# Nanobody mutations at the surface of a Trichoderma DUF1330 protein

The surface covered by this nanobody ran from a helical stretch of the target, a DUF1330 domain-containing protein from Trichoderma, onto a neighbouring strand. It mixed aromatic and small nonpolar side chains with polar and charged ones.

Target sequence: MSAMSPFSELGVAEKAIRAILKTAAKDKPVYMLNLVRYREQAEYRLDDLPEIQALPPCSGWQAFHERYAPAFLKASEGTENEVLFYGKHMGILIGEAEDEWDDMILVKYRSADDFYEFITSEKYSLHAMPHRLAALQDKKWIVYEQNDV

Starting nanobody: EVQLVESGGGVVQPGGSLRLSCAASGFSFDDAINYWYRQAAGIERELIASIDGGGTTDYVDSVKGRFTISRDNSENTMYLQMNSLRAEDTGLYYCAAYISPFVRLPGREQNYYWGQGTLVTVSS

Structure prediction before any mutation:
């Protein structure tokens, strides 16, 4: 029996997510920094749900914002997931060309356990994740815990 | 408050050109995928061109090579350059926007927004 975990499909090493779950404080939120670079044309997999495969061709930006974003928000109903910030690239003041990303999205989850449960849920992994995978040429997904200031 | 206002419609002879404009307020065009639709009398509204937040464009086959969608982010205005116009291009032209759900807009209740339309008549 072969079941590919949603984290594996997203390109997350199992060791990395397990380490975060082990070390994260149970009662502290985690903050997911998403840096994204869009494909020019979205690329869907042959094994996505039939209704997803039937969708018309679209750009990566469209797949992410017109398909993934609504599916993510719908999957987040009844959760404490919160999009804290959405920003587009304006330029680099200090850094290299490879530090350029199209958009930055910061998402707060109530806990690392809630993040794990959300990503592995069917409402996310079957209905939202395919659009994210189709949309992105490249990405960074970096986990933070908030300091008290 | 989000608004889209089209302009530039008019009467033109076959083979002629027109440039339509769509001025946006209340959001930035690069936070949205932006569309031109047209509607001929007695026919459903037809998507004809789009430009997404990253600048990627797409066209329906019947206008490829004749129409060009573009935008000027500093003026927050989208354009449709229409060349080699034909009688079947006659109709009411609408701009529309799908604004990313990740964008915070005061009092937001929807993701799709529509202009009032501008009339294009191609007649000899």
């Amino acid at each position: 029996m072969s079941a590919m975990s949603p984290f594996s499909e997203l390109g997350v090493a199992e060791k990395a997510i397990r380490a975060i779950l082990k070390t994260a404080a149970k009662d502290k939120p985690v903050y997911m920094l998403n840096l994204v670079r869009y494909r020019e044309q979205a690329e869907y997999r042959l094994d996505d749900l039939p209704e997803i495969q039937a969708l018309p061709p679209c750009s990566g930006w469209q797949a992410f914002h017109e398909r993934y974003a609504p599916a993510f928000l719908k999957a987040s109903e009844g959760t404490e997931n919160e999009v804290l910030f959405y920003g587009k690239h304006m330029g680099i003041l200090i850094g290299e060309a490879e530090d350029e990303w199209d958009d930055m999205i910061l998402v707060k989850y109530r806990s690392a356990d809630d993040f794990y449960e959300f990503i592995t849920s069917e409402k996310y992994s079957l209905h939202a994740m395919p659009h994210r995978l189709a949309a992105l040429q490249d990405k960074k997904w970096i986990v933070y815990e908030q300091n008290d200031v | 408050e989000v608004q889209l206002v089209e302009s530039g419609g008019g009467v033109v002879q076959p083979g002629g050109s027109l440039r339509l404009s769509c001025a946006a307020s209340g959001f930035s065009f690069d936070d949205a995928i932006n569309y031109w639709y047209r509607q001929a009398a007695g026919i459903e509204r037809e998507l004809i061109a789009s430009i997404d937040g990253g600048g990627t464009t797409d066209y329906v086959d019947s206008v490829k090579g004749r129409f060009t969608i573009s935008r000027d982010n500093s003026e927050n205005t989208m354009y449709l350059q229409m060349n080699s116009l034909r009688a079947e291009d006659t109709g009411l032209y609408y701009c529309a926007a799908y604004i990313s759900p990740f964008v915070r807009l005061p009092g937001r209740e929807q993701n799709y927004y529509w202009g009032q339309g501008t009339l294009v008549t191609v007649s000899s």

The target's helical stretch included Trp61, His65 and Glu66, and its strand carried Val83, Tyr86 and Lys88. Numbering is sequential along each chain and follows no antibody scheme. All structures and all effects on binding were computed, not measured. Each round mutated the template, meaning the best design so far.

## Round 1: Phe102Val

Phe102 in the binder's CDR3 lay against target Phe64, Ala69, Val83 and Tyr86. Relative to the template, Phe102Val made a far poorer predicted binder and was dropped. Valine reached only Tyr86 of that group, suggesting that the large ring was needed to span helix and strand.

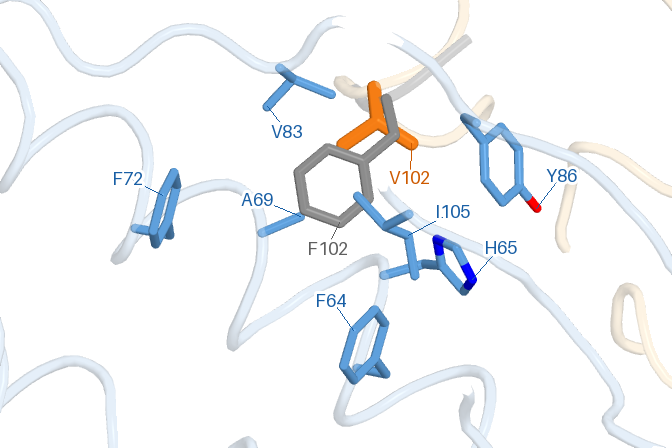
Phe102Val near target Phe64, Ala69, Val83 and Tyr86, with the old side chain gray, the new one orange and target residues blue. Each close-up shows one of several predicted models, with close polar atoms joined by dashes; the description keeps to bonds found in a majority of the models.

## Round 2: Ile33Gln, Asp52Leu and Ser100Tyr

Ile33 in CDR1 touched target Trp61 and Gln62, Asp52 in CDR2 hydrogen-bonded to target Ser59, and Ser100 in CDR3 to target His65. The variant combining Ile33Gln, Asp52Leu and Ser100Tyr was predicted to lose much affinity and was discarded. It could not be placed reliably on the target, so contacts offered no explanation.

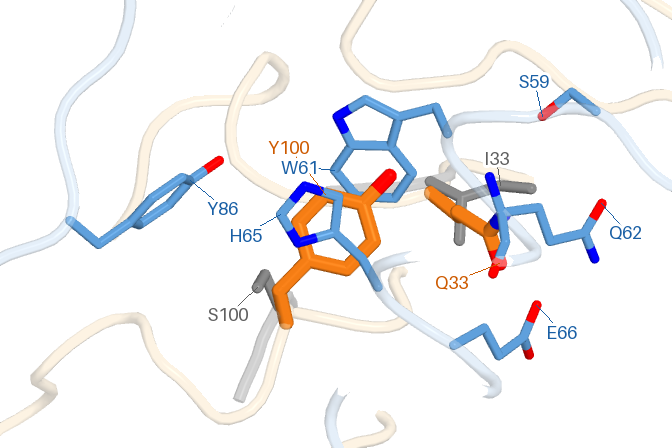
Ile33Gln and Ser100Tyr, overlaid on the template's pose near target Trp61, Gln62 and His65.

## Round 3: Ile33Leu

Ile33Leu moved a branch in the side chain facing target Trp61 and Gln62. It was expected to leave affinity intact, and the template stayed. Leucine kept both contacts, apparently enough even though binder Tyr35 lost its hydrogen bond to target Glu66.

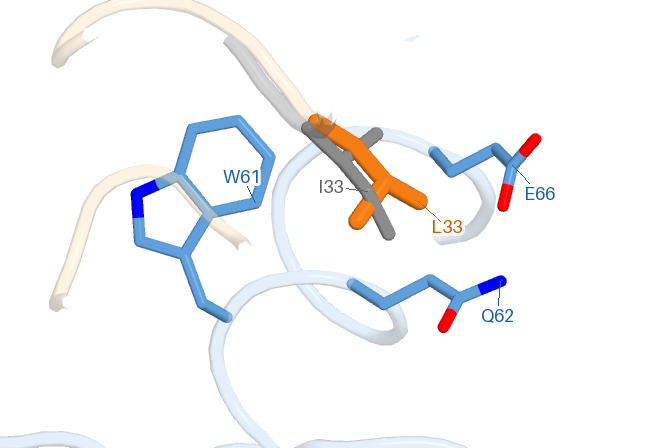
Ile33Leu beside target Trp61, Gln62 and Glu66.

## Round 4: Ala32Ser

Ala32Ser added a hydroxyl to a CDR1 residue that only grazed target Trp61. The change did not appreciably alter computed affinity and was not kept. Serine remained just as peripheral, probably leaving its hydroxyl little to do.

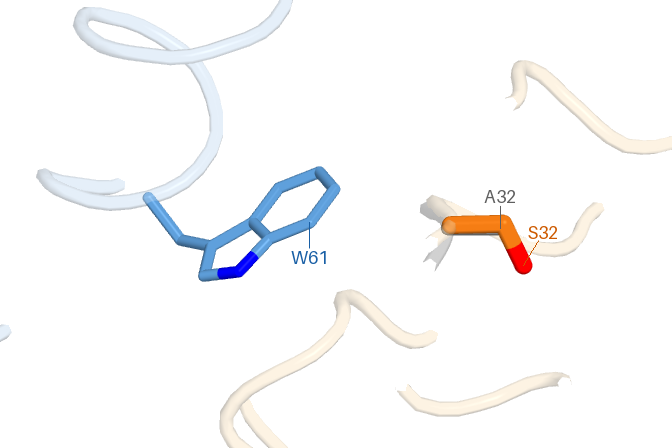
Ala32Ser near target Trp61.

## Round 5: Tyr98Phe

Tyr98 in CDR3 rested on target Glu66 and hydrogen-bonded to the backbone of target His65. Tyr98Phe made a better predicted binder, which became the template. Without the hydroxyl, the ring packed against both residues. The hydrogen bond may not have repaid the cost of stripping water from a polar group.

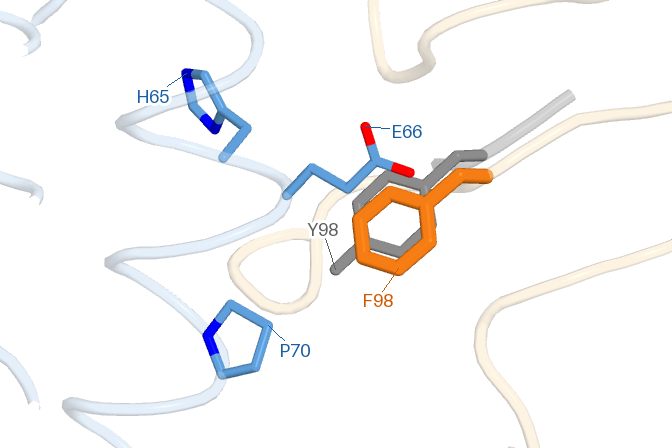
Tyr98Phe with target His65, Glu66 and Pro70.

## Round 6: Gly54Leu

Gly54 in CDR2 scarcely reached target Trp61. The Gly54Leu variant was predicted to gain affinity and was carried forward. Leucine met target Tyr38, Trp61 and Asp102, while binder Tyr112 gained packing against target Glu66. Covering aromatic surface with a nonpolar side chain likely supplied the benefit.

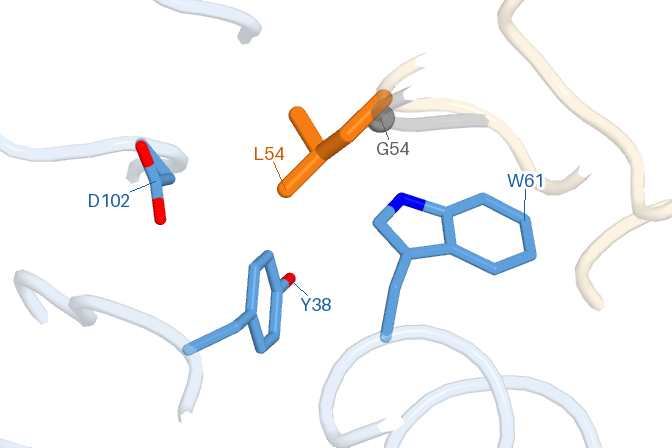
Gly54Leu with target Tyr38, Trp61 and Asp102.

## Round 7: Ile33Val

Ile33Val removed one carbon from the side chain resting on target Trp61 and Gln62. It was expected to preserve affinity, and the template was unchanged. Valine still reached both, suggesting that the carbon was dispensable. Binder Phe98 lost its packing against target His65, as did binder Tyr112 against target Glu66.

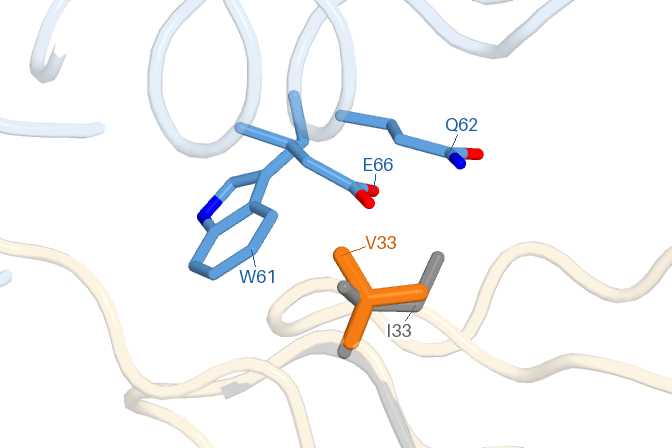
Ile33Val beside target Trp61, Gln62 and Glu66.

## Round 8: Phe29Leu, Ile33Val and Tyr112Leu

Phe29 in CDR1 had no lasting target contact, binder Ile33 touched target Trp61 and Gln62, and Tyr112 in CDR3 packed against and hydrogen-bonded to target Glu66. Together, Phe29Leu, Ile33Val and Tyr112Leu increased predicted affinity, and all three entered the template.

Val33 kept its contacts and neither leucine steadily engaged the target, so the interface did not explain the gain. Ile33Val alone had been neutral, which pointed to the other mutations or to the combination.

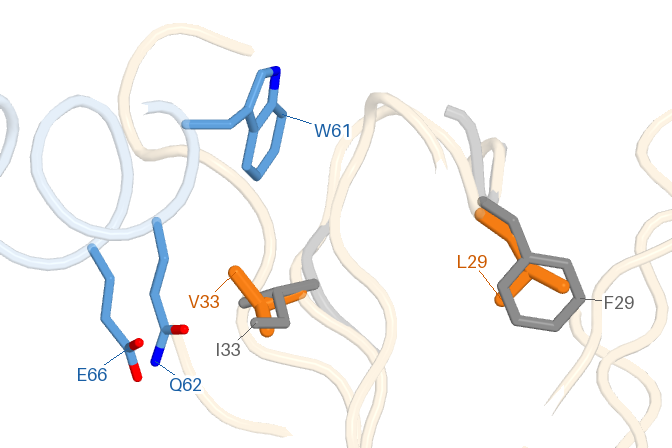
Ile33Val and Phe29Leu, with target Trp61, Gln62 and Glu66.

## Round 9: Ala32Phe, Asp52Thr and Ser100Tyr

Binder Ala32 skimmed target Trp61, while binder Asp52 and Ser100 hydrogen-bonded to target Ser59 and His65, respectively. Ala32Phe, Asp52Thr and Ser100Tyr made a much poorer modelled binder and were rejected. No dependable pose emerged. As in round 2, positions 52 and 100 had changed together, so their effects could not be separated.

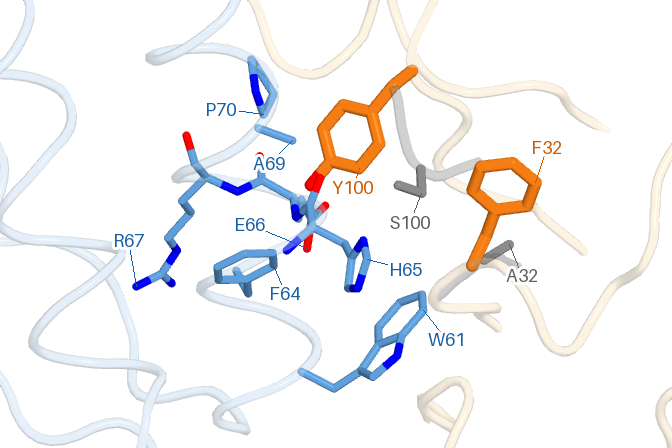
Ser100Tyr and Ala32Phe, overlaid on the template's pose near target Trp61, His65 and Ala69.

## Round 10: Ser28Arg

Ser28 in CDR1 had no stable partner on the target. The Ser28Arg variant was predicted to keep the template's affinity and was not adopted. Arginine found no partner either. Binder Asp30 traded its salt bridge with target Lys88 for a backbone hydrogen bond, perhaps an even exchange.

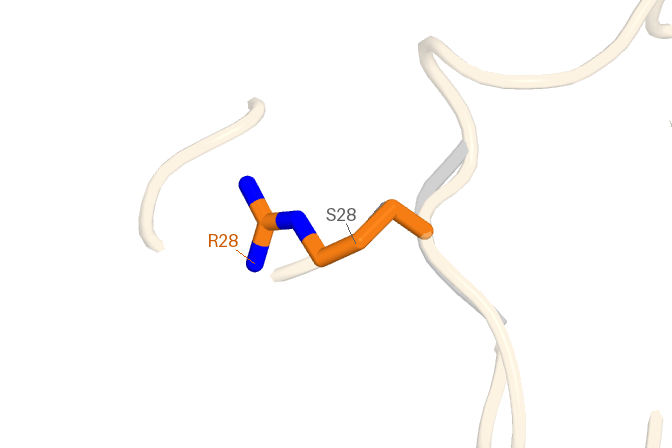
Ser28Arg, with no target residue near enough to draw.

## Round 11: Val33Leu, Ser100Arg and Arg104Ile

Binder Val33 touched target Trp61 and Gln62. In CDR3, Ser100 hydrogen-bonded to target His65, and Arg104 to the backbone of target Val83. Val33Leu, Ser100Arg and Arg104Ile together were expected to lower affinity sharply and were dropped.

Arg100 made new contacts, including a salt bridge with target Asp103, but sat near the like charge of target Lys88. Leu33 lost target Trp61, Ile104 lost target Val83, and binder Phe102 exchanged target Phe64 for Phe72 and Leu73. Repulsion, lost contacts and a shifted CDR3 could all have contributed.

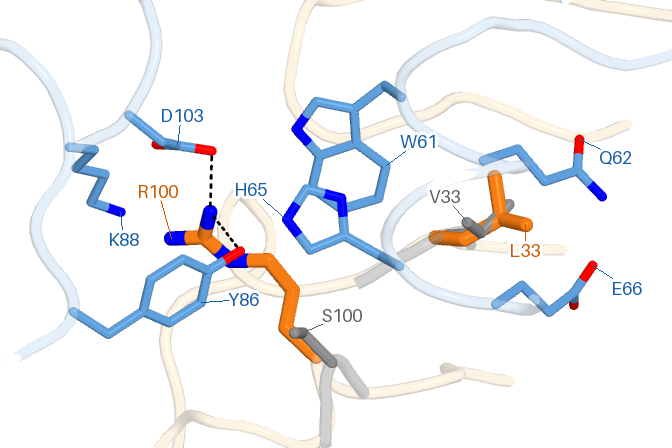
Ser100Arg and Val33Leu among target Trp61, His65, Tyr86, Lys88 and Asp103.

## Round 12: Arg104Lys

Arg104Lys conserved the charge of the residue hydrogen-bonded to the backbone of target Val83. The change left computed affinity about the same and was not retained. Lysine only brushed Val83, implying that the hydrogen bond contributed little.

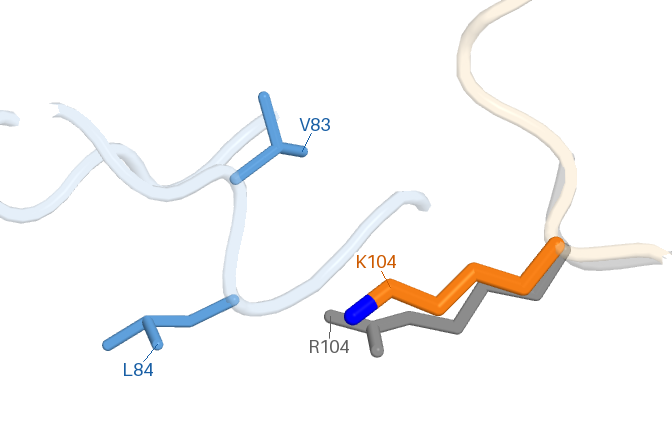
Arg104Lys near target Val83 and Leu84.

## Round 13: Glu109Lys

Glu109Lys reversed a CDR3 charge that made no consistent target contact. The predicted binder was equivalent to the template, which stayed. Lysine also remained off the interface, probably explaining the indifference to charge.

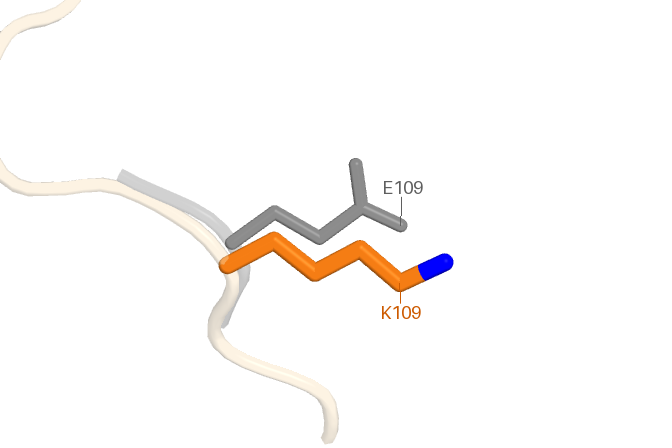
Glu109Lys, with no target residue within drawing range.

## Round 14: Asp30Leu, Asp31Met and Arg104Gln

Asp30 and Asp31 in CDR1 both formed salt bridges with target Lys88, and binder Arg104 bonded to the backbone of target Val83. The variant carrying Asp30Leu, Asp31Met and Arg104Gln was predicted to lose a great deal of affinity and was discarded.

Leu30 lay against target Lys88 and Met31 against target Tyr86, while Gln104 preserved the backbone bond. The lost salt bridges were the likeliest cause, although neither aspartate was mutated alone.

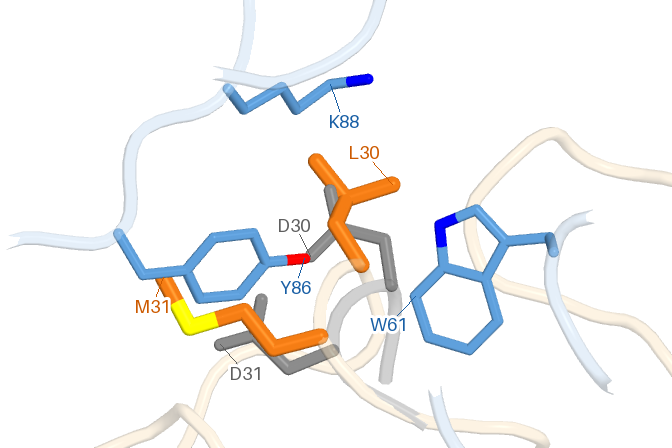
Asp30Leu and Asp31Met with target Trp61, Tyr86 and Lys88.

## Round 15: Val33Tyr

Val33Tyr put an aromatic ring where valine had met target Trp61 and Gln62. It was expected to lower affinity greatly and was rejected. Tyrosine kept both contacts and hydrogen-bonded to Gln62, but binder Tyr35 lost its own bond to that residue, and binder Thr56 left target Ser59. The ring was probably too bulky for a site that accepted valine, isoleucine and leucine.

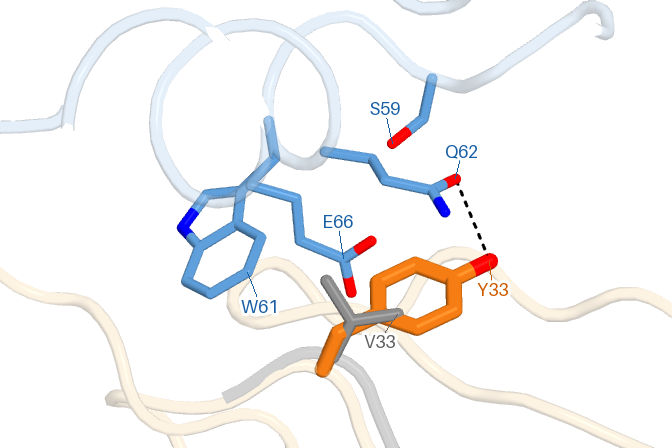
Val33Tyr with target Ser59, Trp61, Gln62 and Glu66.

## Round 16: Ala32Val, Pro101Leu and Val103Met

Binder Ala32 grazed target Trp61. In CDR3, Pro101 sat on target Ala69 and Pro70, and Val103 on target Tyr86. Ala32Val, Pro101Leu and Val103Met together decreased predicted affinity steeply and were not kept.

Val32 and Met103 retained the old contacts, whereas Leu101 exchanged target Ala69 for Leu73, and binder Thr56 left target Ser59. Losing proline's rigidity may have unsettled CDR3, but that was not tested separately.

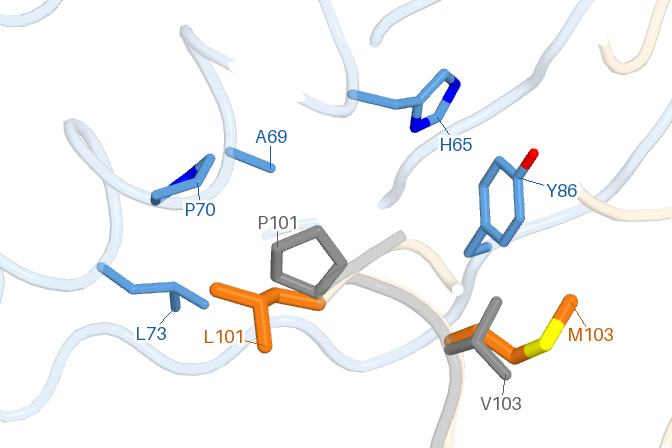
Pro101Leu and Val103Met with target Ala69, Pro70, Leu73 and Tyr86.

## Round 17: Ser100Val

Binder Ser100 both touched and hydrogen-bonded to target His65. Relative to the template, Ser100Val made a poorer predicted binder and was dropped. Valine contacted target Trp61, His65 and Tyr86 but lost the hydrogen bond, and binder Phe102 shifted as in round 11. A need for a small polar residue would fit this result and the losses in variants containing tyrosine or arginine here.

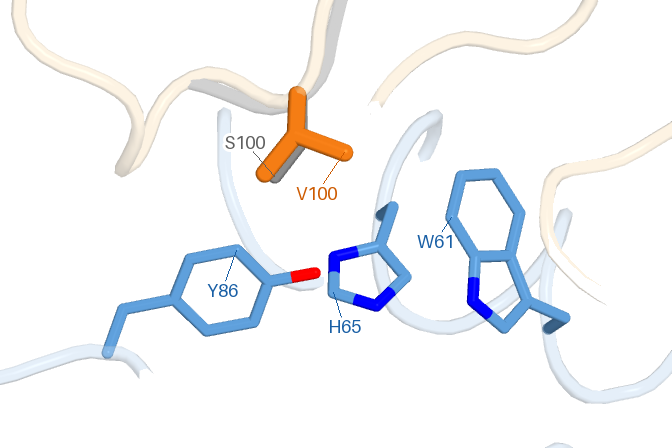
Ser100Val with target Trp61, His65 and Tyr86.

## The design with Phe29Leu, Ile33Val, Gly54Leu, Tyr98Phe and Tyr112Leu

The template from round 8 was the best design overall. It had a confidently modelled interface and was predicted to bind far better than the starting nanobody.

Final sequence: EVQLVESGGGVVQPGGSLRLSCAASGFSLDDAVNYWYRQAAGIERELIASIDGLGTTDYVDSVKGRFTISRDNSENTMYLQMNSLRAEDTGLYYCAAFISPFVRLPGREQNLYWGQGTLVTVSS

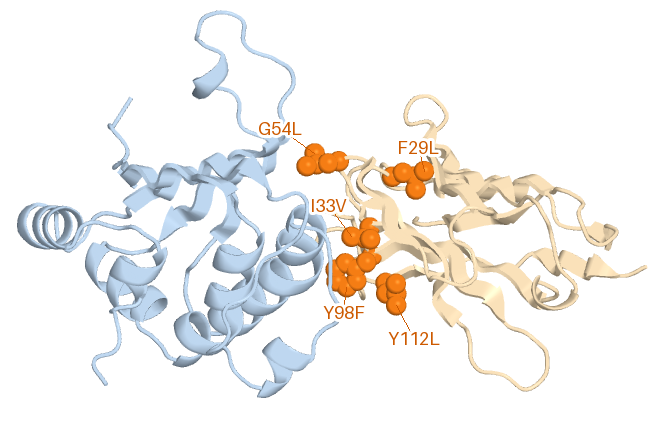
The final complex, with the target pale blue, the binder pale orange and side chains that differ from the start as orange spheres.

## What this target wants from a binder

In CDR3, the predictions favored a large aromatic ring at 102 spanning the target's helix and strand, a small hydrogen-bonding residue at 100 beside target His65, and phenylalanine over tyrosine at 98. Around target Trp61, they favored leucine over glycine at binder position 54 and a modest aliphatic side chain at 33.

On the weaker evidence of combined mutations, they also favored keeping binder Asp30 and Asp31 opposite target Lys88, along with binder Asp52, Pro101, Leu29 and Leu112. Binder positions 28, 32, 104 and 109 tolerated the single mutations tried. The predictions argued against shrinking position 102, putting a ring at 33 or enlarging 100, even when the bigger side chain added contacts.